Editing a nanobody against a DUF6455 protein

The surface this nanobody covers is mostly helical, with aromatic and aliphatic side chains at its center and charged ones around the rim. It belongs to a DUF6455 domain-containing protein from Yoonia sediminilitoris. All structures and binding effects here are computed, and none has been tested experimentally.

Target sequence: MKPMGEPRKHYWQVLKMANATGTPLQAAFEDGDLGSADFADLITKCQRCPQPEKCSVILDRVRKLPDTPDFCPNRETYARLRRQA

Starting nanobody: QVQLQESGGGLVQAGGSLRLSCAASGTRSIIVEMGWYRQAPGKEREFVATIYITGSTDYADSVKGRFTISRDNAKNTVYLQMNSLKPEDTAVYYCAVILLLNTIRLYWGQGTQVTVSS

Modelled complex:
């Protein structure tokens, strides 16, 4: 059996954080506000998160957040995408 | 509905090379992974290689050093360059993609036959 690749965990983290903060990733991609390179960047930054365990705990406990946590390296990107929606 | 178009399979002598292609169409969603699996008669489908949207790759141990996966994000196409082919590489090769919709979903191609003769 092939072991799960490290990037796949971060797909889930990015998707969960976007959903929790109301960040419209799919619409942004469709509208051109988020390209493939931009999405790769979200994943790369999430892989380098300074508090990945804290992020996992938060996302396991809540479905909605009023804003992206301060430690999240993608915080500014999520905020920008919400404003562009 | 995403559609996967595989090509490049065929018959080749041992030691030869083939290049498989798989083009994804019919989706406006982000394709976060593209990869290849294979299935020989009477065996379970096994992982061959995957390439992530970040550009990083993973390979099965049995193909490392012989196979190279690459993708063209503009064309939503994944390639598998297969060198130094062995009879044990004979299988149906399936393209697989993972889309990021409102969740993460795996989709399979129909498969392309690769036959490596002695």
């Amino acid at each position: 059996m092939k072991p799960m690749g490290e990037p796949r965990k971060h797909y889930w983290q990015v998707l969960k954080m976007a959903n929790a903060t109301g960040t419209p990733l799919q619409a942004a991609f469709e509208d051109g506000d988020l390209g493939s390179a931009d999405f790769a960047d979200l994943i790369t930054k999430c892989q380098r998160c300074p508090q990945p365990e804290k992020c996992s705990v938060i996302l396991d406990r809540v479905r909605k957040l009023p804003d992206t946590p301060d430690f999240c390296p993608n915080r500014e990107t999520y905020a920008r995408l919400r404003r562009q929606a | 509905q995403v559609q996967l178009q595989e090509s490049g399979g065929g018959l080749v002598q041992a030691g030869g090379s083939l290049r498989l292609s798989c083009a994804a169409s019919g989706t406006r969603s982000i394709i976060v992974e593209m990869g290849w699996y294979r299935q020989a008669p009477g065996k379970e489908r096994e992982f061959v290689a995957t390439i992530y949207i970040t550009g990083s790759t993973d390979y099965a141990d049995s193909v490392k050093g012989r196979f190279t996966i690459s993708r063209d994000n503009a064309k939503n196409t994944v390639y598998l360059q297969m060198n130094s082919l062995k009879p044990e590489d004979t299988a149906v090769y399936y393209c697989a993609v993972i889309l990021l919709l409102n969740t993460i979903r795996l989709y399979w191609g129909q498969g392309t036959q690769v036959t490596v003769s002695s």

Numbering runs sequentially along each chain, without an antibody scheme. Each round edits the nanobody and compares it with the baseline, the best design so far.

True or false: I53→Y, L100→H and I104→S together favor binding to the target.

Prediction: false, they strongly disfavor it. In the baseline, CDR2's I53 rests on target S36, F39 and A40, while CDR3's L100 meets target L15 and F39, and I104 meets target Y11 and W12. All three become more polar and no reliable pose emerges, but the blame can't be divided.

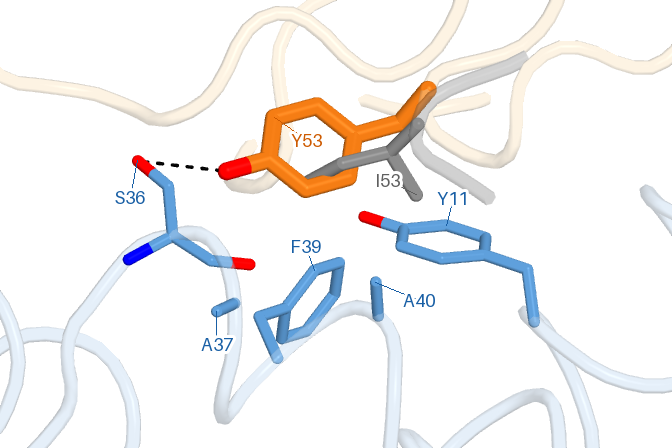
I53→Y near target S36, F39 and A40, with the old side chain gray, the new one orange and target residues blue. These views use one predicted model apiece and draw its polar contacts as dashes; the text counts only contacts that most of the models share.

Would the nanobody bind better or worse after R28→D?

Prediction: worse. R28, in CDR1, forms a salt bridge with target E30 and a backbone hydrogen bond to target Q26. Aspartate may repel E30, though the variant's placement is too uncertain to tell.

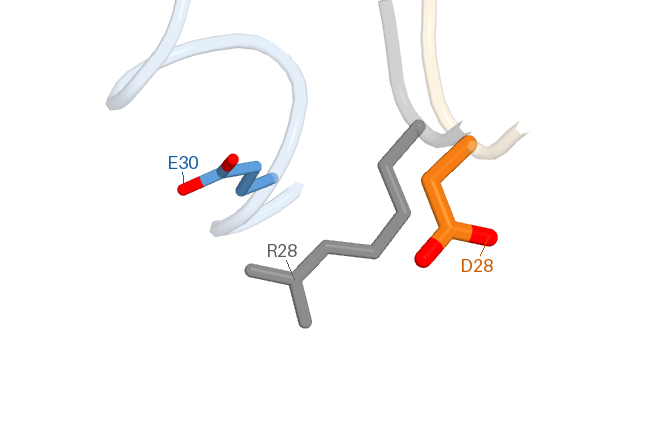
R28→D beside target E30.

Is D58→E likely to hurt the interaction?

Prediction: no, it probably stays the same. CDR2's D58 pairs with target K2, whereas the longer glutamate only grazes target G5. Framework F47 also loses K2, so these contacts seem dispensable. The baseline keeps D58.

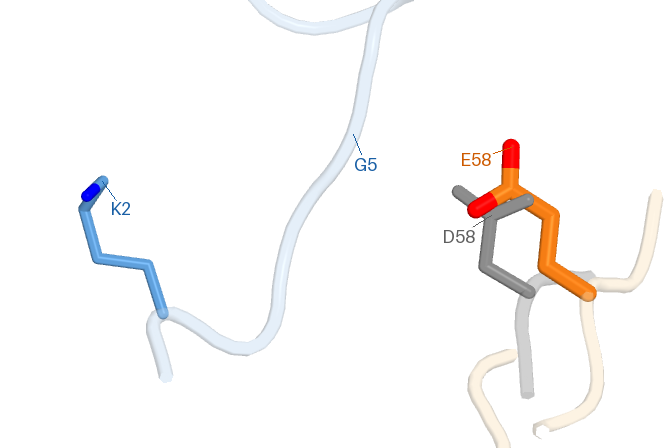
D58→E with target K2 and G5.

Is I104→D a good or bad idea for binding?

Prediction: bad, binding drops. No dependable pose is found. A carboxylate plausibly pays to shed its water beside target Y11 and W12, where isoleucine sits comfortably.

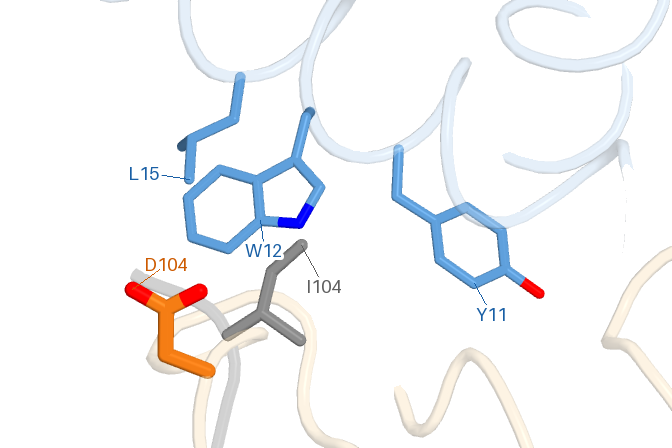
I104→D overlaid on the earlier pose, near target Y11, W12 and L15.

What's the binding outcome of I104→A?

Prediction: an improvement. Alanine gives up isoleucine's contacts, and binder V32 loses its backbone hydrogen bond to target Y11. However, CDR3's L101 now reaches target Q26, and T103 reaches target W12. A small, uncharged side chain may let the loop settle closer. A104 joins the baseline.

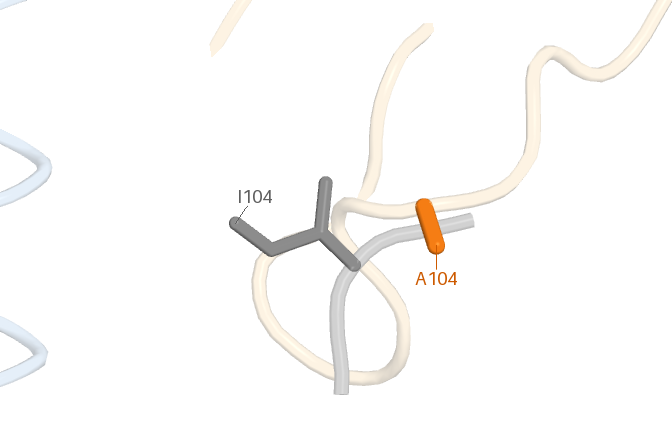
I104→A, with the old binder overlaid on the new pose and no target residue near enough to draw.

How would you describe the impact of R28→Y?

Prediction: negative, most likely. Tyrosine keeps the backbone hydrogen bond to target Q26 but lacks arginine's contact with target E30, and binder T54 slips off target A40. Those losses may explain the drop, and R28 stays.

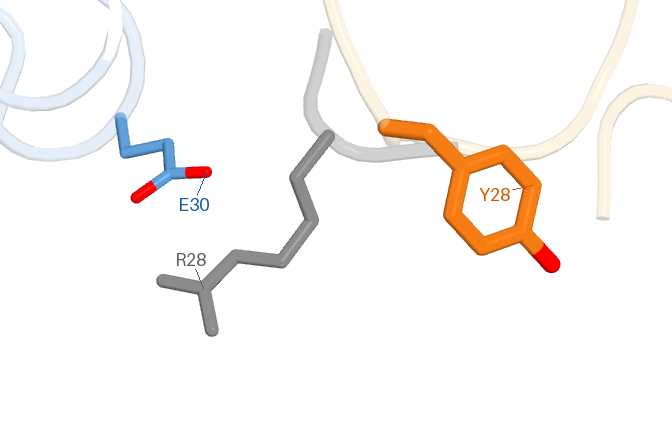
R28→Y next to target E30.

True or false: R28→K, S29→D and Y52→H together favor binding.

Prediction: false, they weaken it greatly. In the baseline, R28 and S29 hydrogen-bond to target Q26, and CDR2's Y52 lies against target R8 and Y11. The variant has no convincing pose, and any of the edits could be responsible.

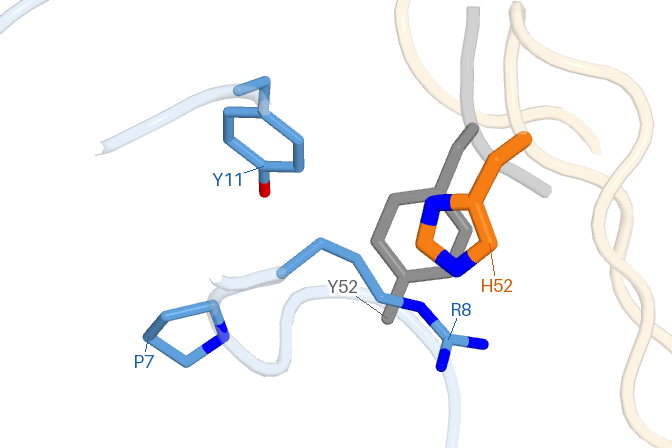
Y52→H among target P7, R8 and Y11.

Would binding be better or worse after R28→Y, L101→R and T103→L?

Prediction: better. Where T103 touches only target W12, leucine spans target Y11, W12 and L15, a natural match for a hydrophobic side chain. Y28 and R101 merely brush target Q26. The pose shifts, bringing CDR1's I30 onto target L34, G35 and S36, while binder S29, T54 and L100 each lose a contact.

Since R28→Y alone is predicted to hurt, L103 is a tempting explanation, but its effect isn't isolated. All three edits enter the baseline.

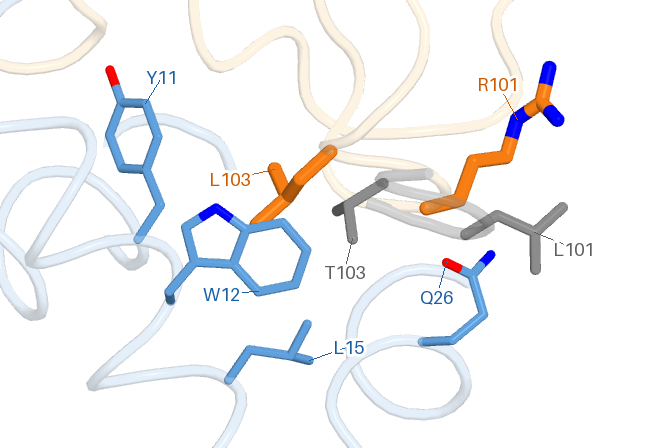
T103→L and L101→R with target Y11, W12, L15 and Q26.

Are I30→N, L100→I and L103→Q likely to hurt the interaction?

Prediction: yes, badly. Binder I30 covers target F29, F39 and the L34–S36 stretch, L100 also touches F39, and L103 covers the patch around target W12. The variant can't be placed reliably. Amides probably suit these greasy surfaces poorly, though isoleucine's different branching could matter too.

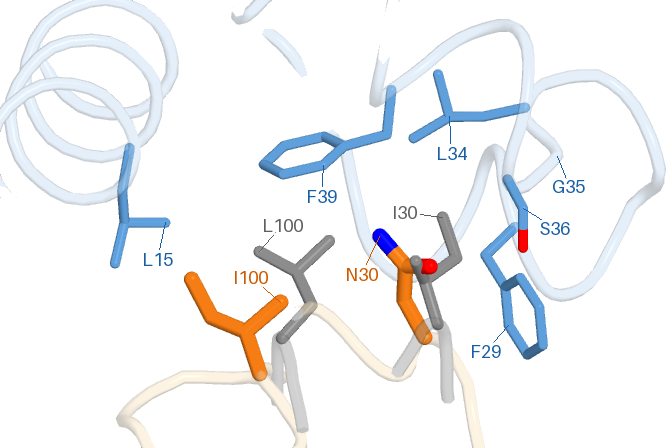
I30→N and L100→I overlaid on the earlier pose, near target L15, F29, L34 and F39.

Is I53→E a good or bad idea?

Prediction: bad, binding falls sharply. I53 nestles among target Y11, S36, F39 and A40, and with glutamate no credible pose remains. This largely nonpolar hollow seems to offer nothing to balance a negative charge.

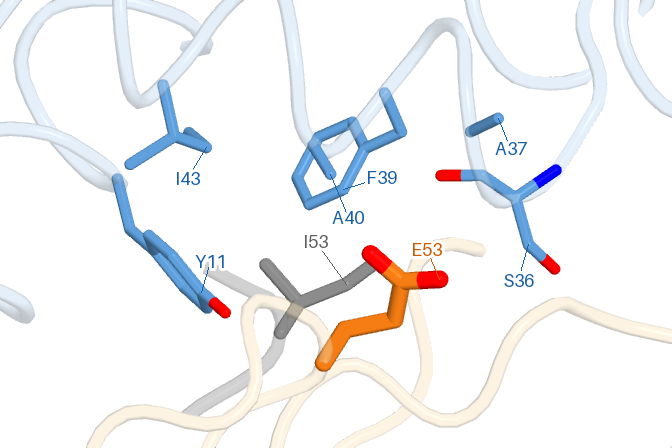
I53→E amid target Y11, S36, F39 and A40.

What's the outcome of V32→K, E33→F and I53→W?

Prediction: a large reduction. CDR1's V32 sits on target Y11 and F39, its backbone again hydrogen-bonded to Y11, while E33 skims target R8 and Y11. The variant's pose is unresolved. Adding a charge and two bulky rings here and in I53's hollow may overcrowd the interface.

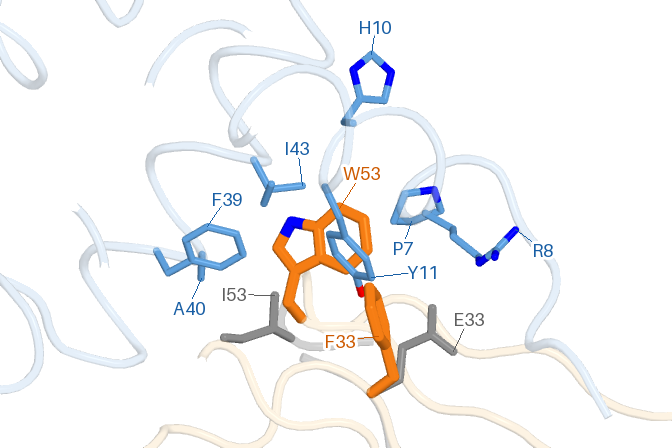
I53→W and E33→F overlaid on the earlier pose, near target R8, Y11, F39 and A40.

How would you describe the impact of Y52→L, I53→L and L100→Q?

Prediction: strongly negative. The edits remove a ring from target P7, reshape the side chain in the hollow and put an amide by target F39. With no trustworthy pose, we can't say whether leucine alone would work at 53.

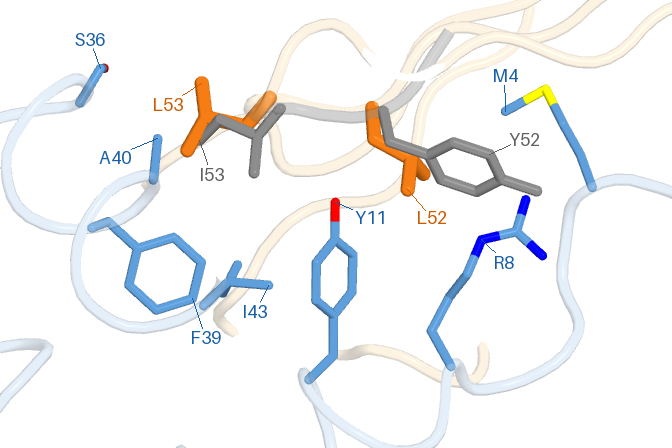
I53→L and Y52→L near target R8, Y11, F39 and A40.

True or false: L106→V favors binding.

Prediction: false, binding is essentially unaffected. CDR3's L106 touches M1 at the target's very tip, and the shorter valine makes no consistent contact. That peripheral touch seems to add little, and L106 stays.

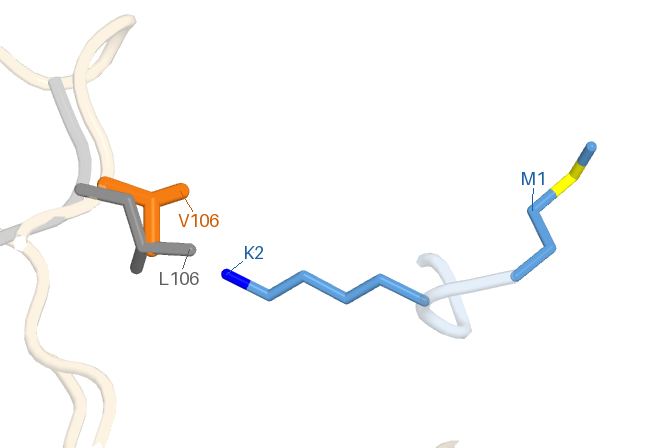
L106→V beside target M1 and K2.

Would the nanobody bind better or worse after E33→S?

Prediction: better. E33's starting salt bridge to target R8 has by now faded to a glancing contact, and serine makes no lasting contact at all. The pose shifts: framework Y37 gains target M4, Y52 gains target Y11, and S29 recovers its hydrogen bond to target Q26. Meanwhile, I30 leaves target G35 and V32 loses its hydrogen bond.

Removing an underused charged side chain may give its neighbors room to approach. S33 joins the baseline.

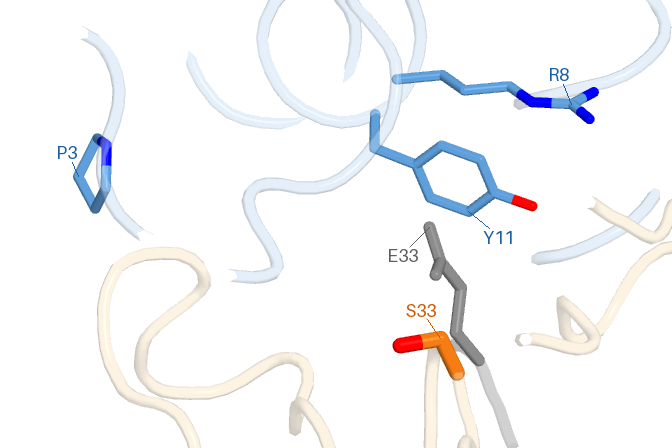
E33→S near target P3, R8 and Y11.

Is I53→V likely to hurt the interaction?

Prediction: no, it should hold steady. Valine touches the same target residues, Y11, S36, F39 and A40, and binder I30 regains target G35. Both side chains are compact, nonpolar and beta-branched, which seems to suit the hollow. The baseline keeps I53.

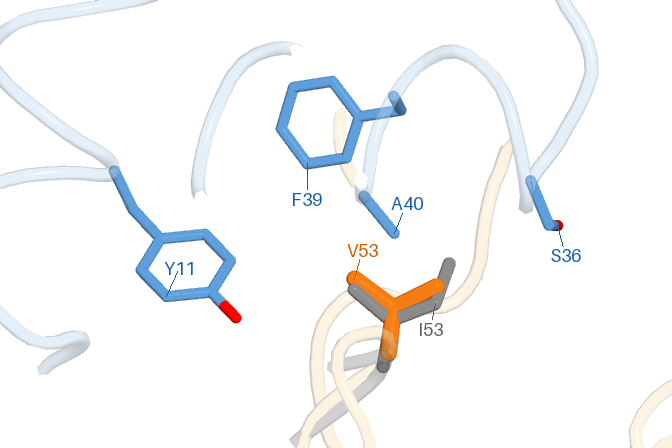
I53→V against target Y11, S36, F39 and A40.

Are I30→L, Y52→F and I53→R a good or bad idea?

Prediction: bad, binding drops steeply. Y52 lies on target P7, R8 and Y11 and hydrogen-bonds to R8's backbone, which phenylalanine's side chain cannot do. Arginine brings bulk and charge to the hollow, and leucine changes the shape facing target F29 and F39. No clear pose emerges to separate these possible causes.

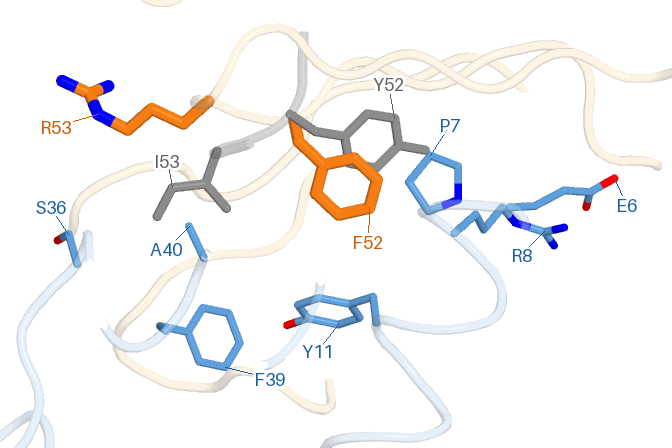
Y52→F and I53→R with target P7, R8, Y11 and F39.

The best design overall carries R28→Y, E33→S, L101→R, T103→L and I104→A. It has a confidently modeled interface and is predicted to bind far better than the start.

Final nanobody: QVQLQESGGGLVQAGGSLRLSCAASGTYSIIVSMGWYRQAPGKEREFVATIYITGSTDYADSVKGRFTISRDNAKNTVYLQMNSLKPEDTAVYYCAVILLRNLARLYWGQGTQVTVSS

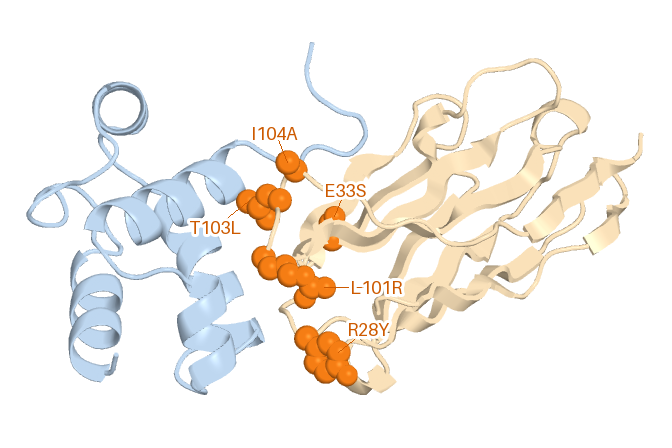
The final complex, target pale blue and nanobody pale orange, with side chains that differ from the start as orange spheres.

For this target, the predictions favor nonpolar coverage of two neighboring patches. Around target F39, that means binder I30, V32, L100 and isoleucine or valine at 53. Around target Y11, W12 and L15, it means L103, with a small alanine beside it at 104. Along the target's N-terminal loop, binder Y52 supplies a ring and a hydrogen bond, apparently helped by a small serine at 33. Polar contacts sit at the edges, where binder Y28 and S29 meet target Q26, and D58 pairs with target R8.

The predictions disfavor acids at binder positions 28, 53 and 104. Bulky or polar replacements in the nonpolar core also look risky, though most appear only in combinations. Conservative swaps at 58 and 106 make little predicted difference.